# Changing a nanobody against a DUF433 protein

The target is a DUF433 domain-containing protein from Cyanobacteriota.

Target sequence: MKQNDDRTFPEITYVRGASGELVPVLRGTRLRVQTVVTAAQKWGFSPIQIATEYDLSEAQVNEVLAFYAAHSQEIDASIAAEQIIEAANV

Starting nanobody, numbered sequentially along the chain: EVQLVESGGGLVQAGGSLRLSCAASGFTFSKSLMGWYRQAPGKQRVVVASIFKTGITTYPDSVKGRFTISRDNAKNTVYLQMNSLKPEDTAVYYCAKIDQYDNALRHWGQGTQVTVSS

This is the structural model for those sequences.
């Protein structure tokens, strides 16, 4: 088994958020998967625009979006739970 | 260390305009996600405009078409042009540096009062 395939998403890990919940982020960063998903879905950013705005490679952005496609129920629930303060976020 | 200083608030008649300014220091302004928020008495602080480092802007429907956020990276300043002001726009307006990785993390200025008289 190759070290770089710790499943399908080697760049994604879970960390504790401000409320103590585990949230998926890009490994080595504080960038949450749901932040990228919101940029793509709500603001209509392309993968290239997301890469530029967040200082990522397109490969990293595409992995986050692929992770979302595989975990959409989890990520959509996290986005919905944040809707009470959505106006206080981007 | 992060410092944000708002100015330009005041009393204005309904239908009027105001331009808010926010002078920023203590971080790399040109790479920052910036926003304007407002808080009316007894209500939550809510976003009314945001601007990404490339200049792309976002607005909630309540102010879209009336408010315009802009930035001047040479002056480390973000602006909010508010037109067609209504009494319901009365609030303390805050400039914010929004953490680009966790948008719930924000640094705030002290705020500037905007009062729109009927």
């Amino acid at each position: 088994m190759k070290q770089n395939d710790d499943r399908t998403f080697p760049e994604i890990t879970y960390v504790r958020g401000a409320s103590g919940e585990l949230v998926p982020v890009l490994r080595g960063t504080r960038l949450r998967v749901q932040t990228v998903v919101t940029a793509a879905q709500k603001w209509g950013f392309s993968p290239i625009q997301i890469a530029t705005e967040y200082d990522l490679s397109e490969a990293q952005v595409n992995e986050v979006l692929a992770f979302y496609a595989a975990h959409s129920q989890e990520i959509d629930a996290s986005i919905a739970a944040e809707q009470i303060i959505e106006a206080a976020n981007v | 260390e992060v410092q944000l200083v708002e100015s330009g608030g005041g009393l204005v008649q309904a239908g009027g305009s105001l331009r808010l300014s926010c002078a920023a220091s203590g971080f790399t302004f040109s790479k920052s996600l910036m926003g304007w928020y407002r808080q009316a008495p007894g209500k939550q602080r809510v976003v009314v405009a945001s601007i990404f480092k490339t200049g792309i802007t976002t607005y909630p429907d309540s102010v879209k078409g009336r408010f315009t956020i802009s930035r001047d990276n040479a002056k480390n300043t973000v602006y909010l042009q508010m037109n067609s002001l209504k009494p319901e726009d009365t609030a303390v307006y805050y400039c914010a540096k929004i953490d680009q990785y966790d948008n719930a993390l924000r640094h705030w200025g002290q705020g500037t009062q905007v009062t729109v008289s009927s």

All structures and binding outcomes here are computed predictions, not laboratory measurements.

## Gln100→Lys and Asp102→Phe

Problem: In the binder's CDR3 loop, Gln100 rests against target Tyr54, and Asp102 forms a salt bridge with target Arg32. Does a mutant with lysine and phenylalanine, respectively, improve on the start?

Solution: Yes, predicted binding improves, making this the parent sequence, the best design so far. Lys100 adds a salt bridge to target Asp55 and a hydrogen bond to target Glu53's backbone, while Phe102 only grazes target Arg30 and Arg32. Either change could be responsible.

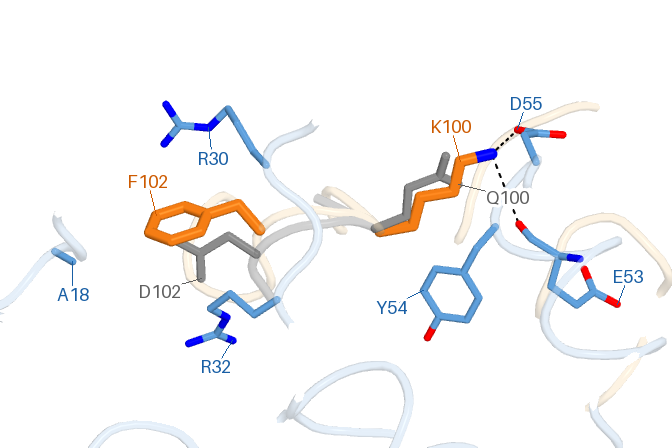
Gln100→Lys and Asp102→Phe, with old side chains gray, new ones orange, and target residues including Arg32, Tyr54 and Asp55 blue. Here and below, any dashes link polar atoms that lie close in one sampled model; the text follows the consensus of the predictions, so the two can differ.

## Phe52→Met and Thr54→Ile

Problem: In CDR2, Phe52 contacts target Phe45, Glu53, Tyr54 and Val90, while Thr54 hydrogen-bonds to target Glu53. Should I expect methionine and isoleucine, respectively, to boost binding?

Solution: No, expect a steep decline, so the parent sequence stays. No reliable pose emerges. Losing the ring, the hydroxyl or both may be the cause.

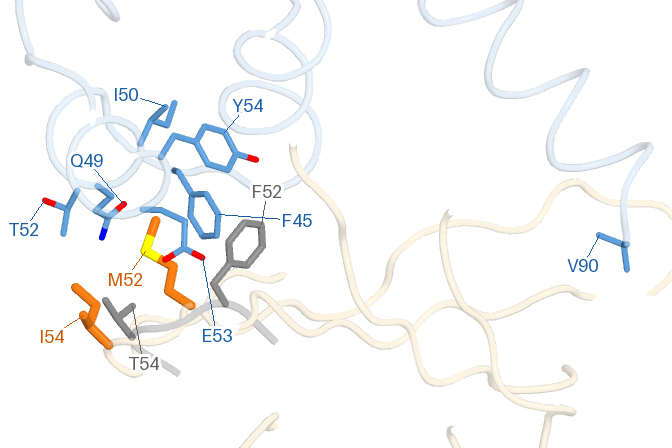
Phe52→Met and Thr54→Ile, with target Phe45, Glu53 and Tyr54.

## Lys53→Trp

Problem: CDR2's Lys53 pairs with target Asp55 and hydrogen-bonds to target Thr52 and Glu53. How does tryptophan affect the thermodynamic favorability of binding?

Solution: It goes down in the prediction. In a shifted pose, Trp53 leans on target Glu53 without those bonds. This acidic patch probably prefers a positive charge.

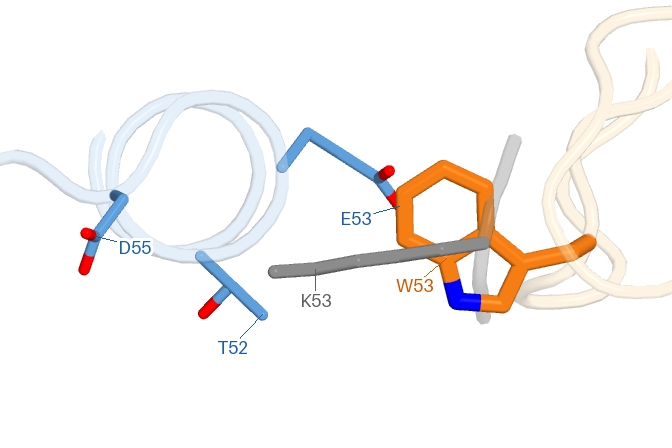
Lys53→Trp, with target Thr52, Glu53 and Asp55.

## Ile56→Arg

Problem: CDR2's Ile56 lies against target Phe45, Gln49 and Glu53. Does arginine hurt or help?

Solution: Neither, by prediction, and a tie leaves the parent sequence in place. Arg56 still meets target Phe45 and Gln49, its hydrocarbon stem perhaps standing in for isoleucine.

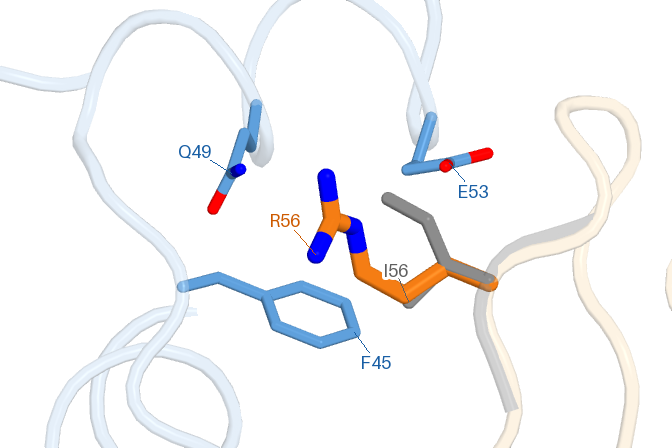
Ile56→Arg, with target Phe45, Gln49 and Glu53.

## Thr58→Leu

Problem: CDR2's Thr58 touches target Trp43 and Phe45. Does the leucine mutant improve on the parent sequence?

Solution: No, modelled binding is on a par. The pose shifts and Leu58 retains only target Trp43, suggesting that the hydroxyl is dispensable.

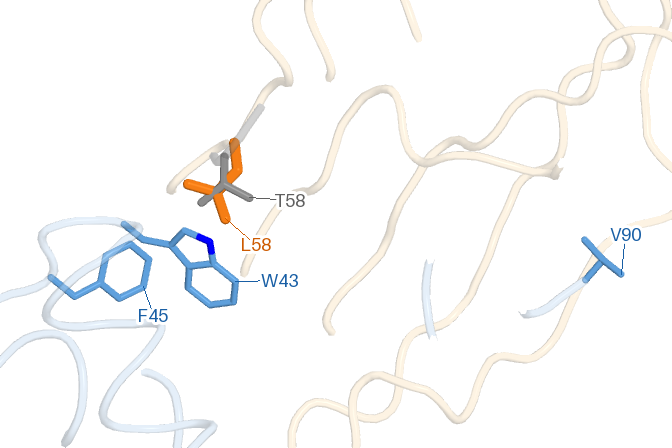
Thr58→Leu, with target Trp43 and Phe45.

## Ile56→Leu

Problem: Binder Ile56 contacts target Phe45, Gln49 and Glu53. Should I expect its isomer, leucine, to boost binding?

Solution: Yes, a boost is predicted, and the change is kept. Leu56 meets the same residues in a shifted pose. Branching farther from the backbone may let it fit them better.

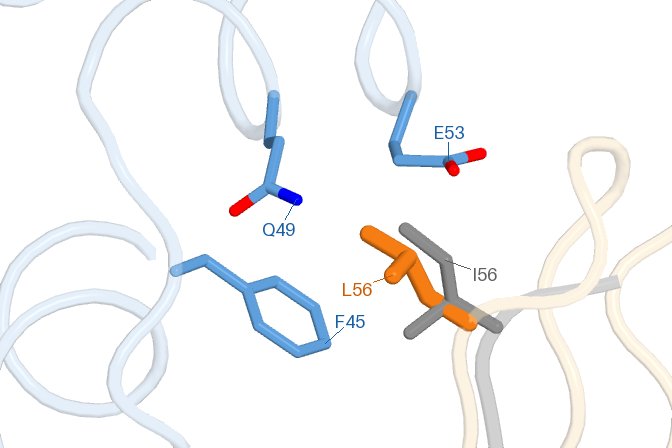
Ile56→Leu, with target Phe45, Gln49 and Glu53.

## Lys53→Leu

Problem: Binder Lys53 bonds with target Thr52, Glu53 and Asp55. How does leucine affect the favorability of binding?

Solution: Computed favorability falls. The pose shifts, and Leu53 holds target Glu53 but loses the other two partners. Binder Lys100 also loses its salt bridge, as it did with Trp53. Charge pairing again seems important.

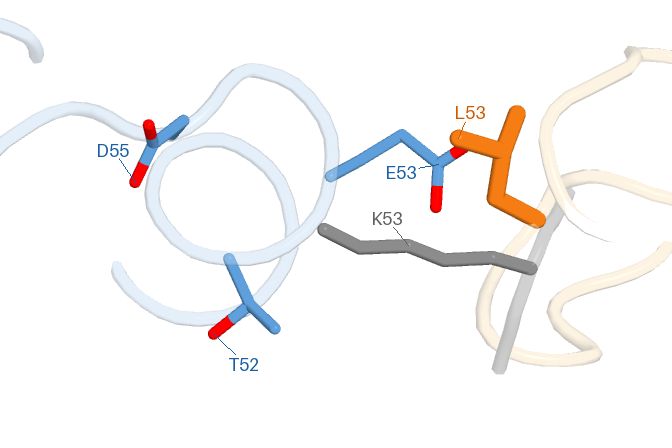
Lys53→Leu, with target Thr52, Glu53 and Asp55.

## Phe52→Leu

Problem: Binder Phe52 sits against target Phe45, Glu53 and Tyr54. Does leucine hurt or help?

Solution: It hurts predicted binding badly, leaving no dependable pose. Hydrophobicity alone appears insufficient: the target's two rings may need a broad, flat partner.

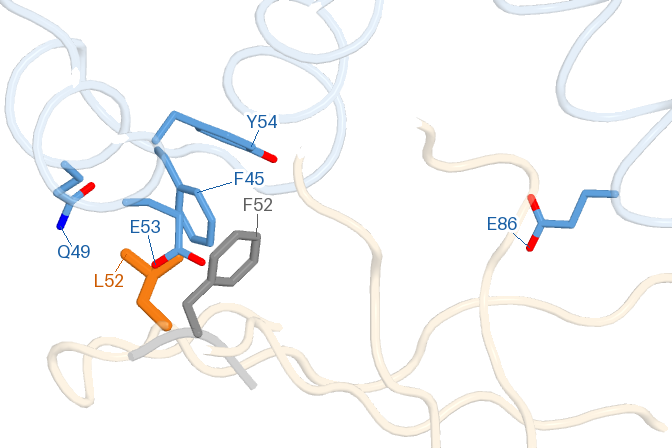
Phe52→Leu, with target Phe45, Glu53 and Tyr54.

## Phe52→Asn

Problem: Asparagine replaces the same binder ring beside target Phe45, Glu53 and Tyr54. Does this improve on the parent sequence?

Solution: No, predicted binding declines sharply, and the pose is uncertain. A small polar amide probably covers these aromatic neighbors poorly.

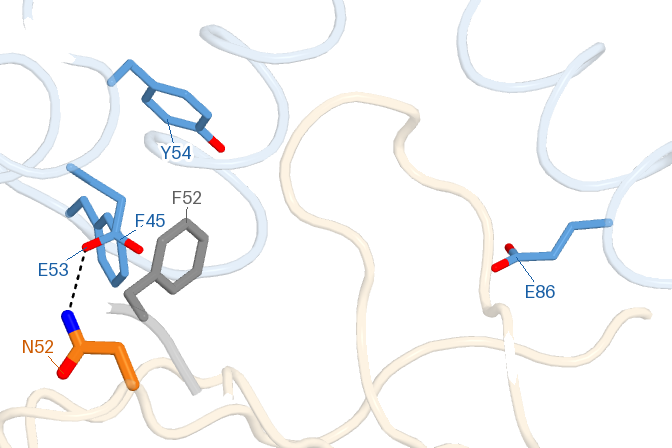
Phe52→Asn, with target Phe45, Glu53 and Tyr54.

## Lys100→Gln and Asn103→Pro

Problem: In CDR3, Lys100 engages target Glu53, Tyr54 and Asp55, while Asn103 brushes target Asn89. Should I expect a boost from glutamine and proline, respectively?

Solution: No, expect little difference. In a shifted pose, Gln100 keeps only target Tyr54, and Pro103 skims target Arg32, Glu82 and Glu86. The lysine's salt bridge may be dispensable, unless proline offsets its loss.

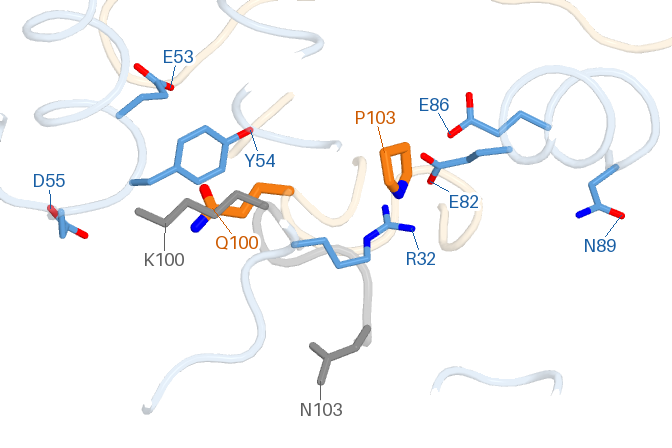
Lys100→Gln and Asn103→Pro, with target Tyr54, Asp55, Glu82 and Asn89.

## Thr57→Ser

Problem: CDR2's Thr57 just reaches target Phe45. How does serine affect the favorability of binding?

Solution: It is essentially unaffected in the model. The pose shifts and Ser57 has no lasting target contact, so the missing methyl probably contributes little.

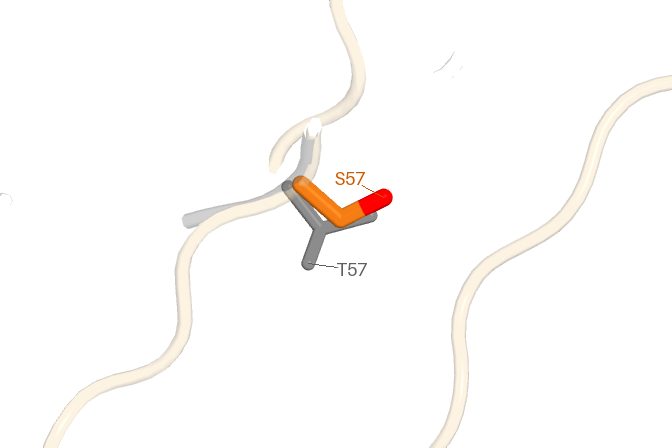
Thr57→Ser, with no target residue near enough to draw.

## Phe52→Leu and Ala104→Tyr

Problem: Binder Phe52 contacts target Phe45, Glu53 and Tyr54, while CDR3's Ala104 has no regular partner. Do leucine and tyrosine, respectively, hurt or help?

Solution: They hurt computed binding greatly. The pose shifts, Leu52 misses target Tyr54, and binder Thr54 loses target Glu53. Tyr104 reaches target Glu82, Ile85 and Glu86, but apparently cannot rescue Leu52, which is damaging even alone.

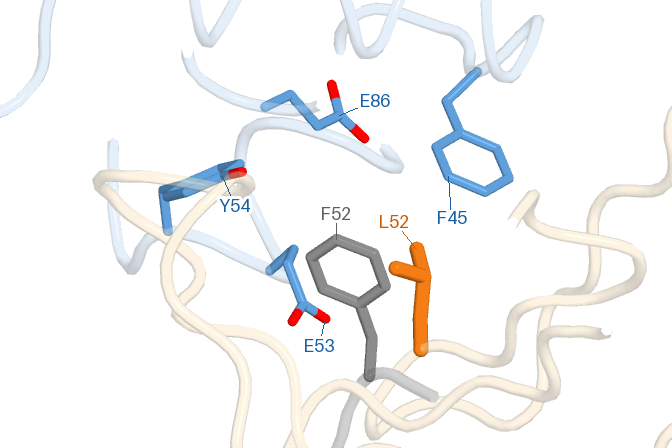
Phe52→Leu, with target Phe45, Glu53, Tyr54 and Glu86.

## Phe52→His

Problem: Binder Phe52 presents its ring to target Phe45, Glu53 and Tyr54. Does histidine improve on the parent sequence?

Solution: No, modelled binding drops steeply, with no trustworthy pose. Although aromatic, histidine may be too small and polar here.

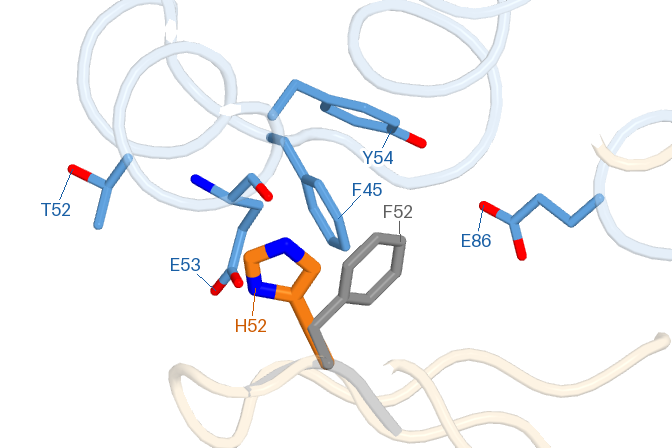
Phe52→His laid onto the parent sequence's pose, with target Phe45, Glu53 and Tyr54.

## Phe102→Leu

Problem: CDR3's Phe102 lightly touches target Arg32. Should I expect leucine to boost binding?

Solution: No, expect about the same. Leu102 hydrogen-bonds to target Arg32 through its own backbone, and the ring seems unnecessary.

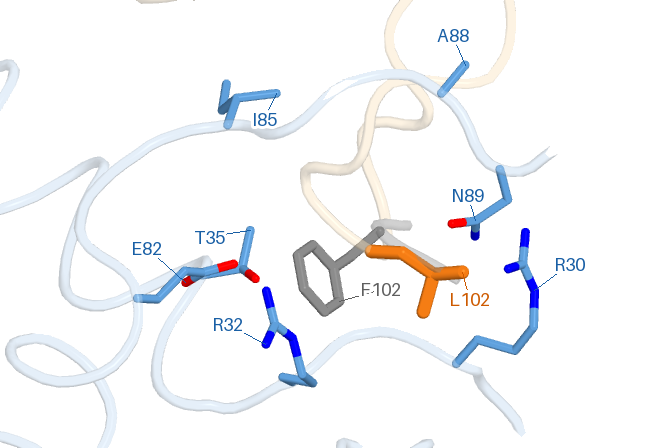
Phe102→Leu, with target Arg30, Arg32 and Thr35.

## Phe52→Asn and Tyr101→Val

Problem: Binder Phe52 meets target Phe45, Glu53 and Tyr54. CDR3's Tyr101 rests on target Arg30 and Leu31 and hydrogen-bonds to target Tyr54's backbone. How do asparagine and valine, respectively, affect the favorability of binding?

Solution: Predicted favorability plunges, and no clear pose remains. Asn52 alone also causes a large decline, so valine's effect cannot be judged.

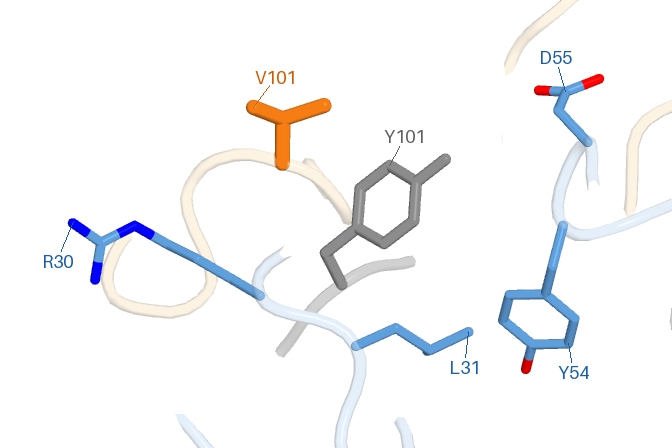
Tyr101→Val laid onto the parent sequence's pose, with target Arg30, Leu31 and Tyr54.

## Phe52→Arg

Problem: Binder Phe52 nestles against target Phe45, Glu53 and Tyr54. Does arginine hurt or help?

Solution: It hurts predicted binding, though less than the earlier replacements here. Arg52 retains target Phe45 and Glu53 but loses Tyr54. Its long stem and flat tip may partly imitate the ring.

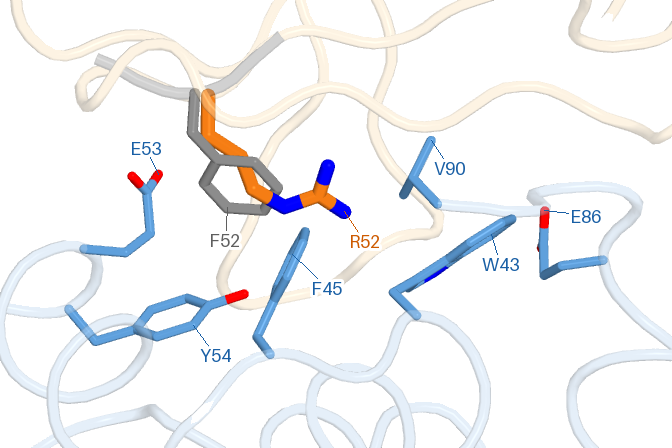
Phe52→Arg, with target Trp43, Phe45, Glu53 and Tyr54.

## Leu105→Ala

Problem: CDR3's Leu105 only grazes target Val90. Does alanine improve on the parent sequence?

Solution: Yes, predicted binding improves greatly, and the change is kept. Ala105 has no persistent target contact, but the pose shifts. Binder Phe52 reaches target Trp43, and the backbones of binder Thr54 and Lys100 hydrogen-bond to target Glu53 and Tyr54, respectively. Removing bulk may let both loops settle better.

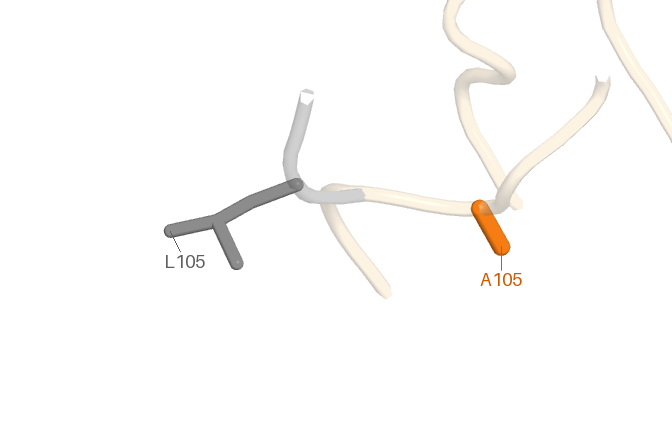
Leu105→Ala, with the old binder laid onto the new pose and no target residue near enough to draw.

## Phe102→Asn

Problem: Binder Phe102 now lies against target Arg32. Should I expect asparagine to boost binding?

Solution: No, expect no real difference. Asn102 keeps that contact and adds a backbone hydrogen bond to it, while binder Thr54 and Lys100 lose their new backbone bonds. This position seems to tolerate varied neutral side chains.

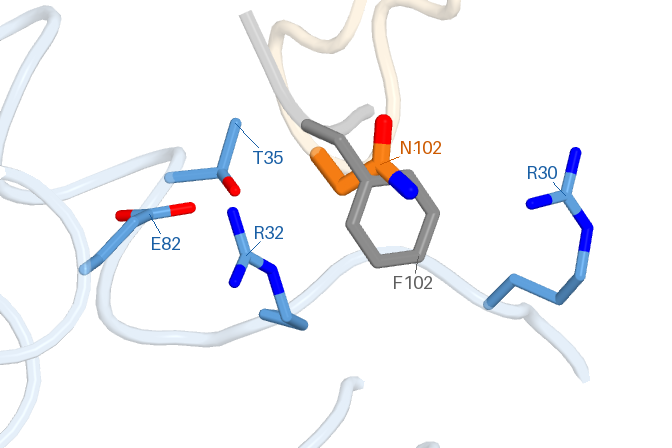
Phe102→Asn, with target Arg30, Arg32, Thr35 and Glu82.

## What this target wants from a binder

The best design carries Ile56→Leu, Gln100→Lys, Asp102→Phe and Leu105→Ala. It is predicted to bind far better than the start, with a confidently modelled interface.

Final sequence: EVQLVESGGGLVQAGGSLRLSCAASGFTFSKSLMGWYRQAPGKQRVVVASIFKTGLTTYPDSVKGRFTISRDNAKNTVYLQMNSLKPEDTAVYYCAKIDKYFNAARHWGQGTQVTVSS

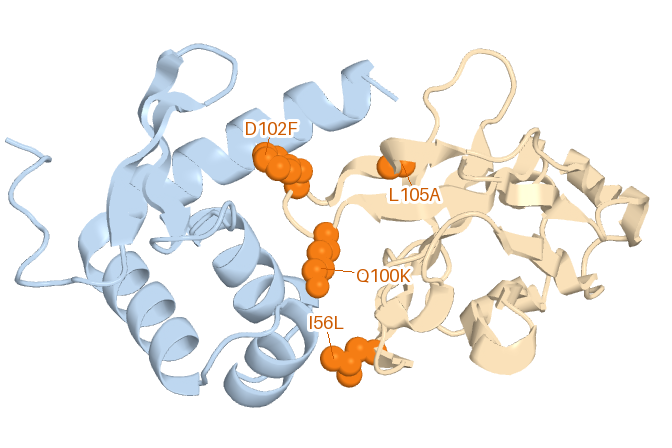
The final complex, with the target pale blue, the binder pale orange and side chains differing from the start as orange spheres.

The predictions favor an interface anchored by CDR2. Binder Phe52 fits against target Trp43, Phe45, Glu53 and Tyr54, while binder Lys53 supplies a positive charge for target Asp55. At binder position 56, leucine suits target Phe45 and Gln49 better than isoleucine or arginine does.

In CDR3, they favor a small alanine over leucine at 105. Binder Asp99 pairs with target Arg30, Lys100 with target Asp55, and Tyr101 covers target Arg30 and Leu31, though no mutant isolates their value. Binder positions 57 and 58 tolerate the changes tried, and 102 accepts phenylalanine, leucine or asparagine.

Above all, the predictions argue against replacing binder Phe52, even with another hydrophobic or ring-bearing residue, and against trading binder Lys53 for a hydrophobic side chain.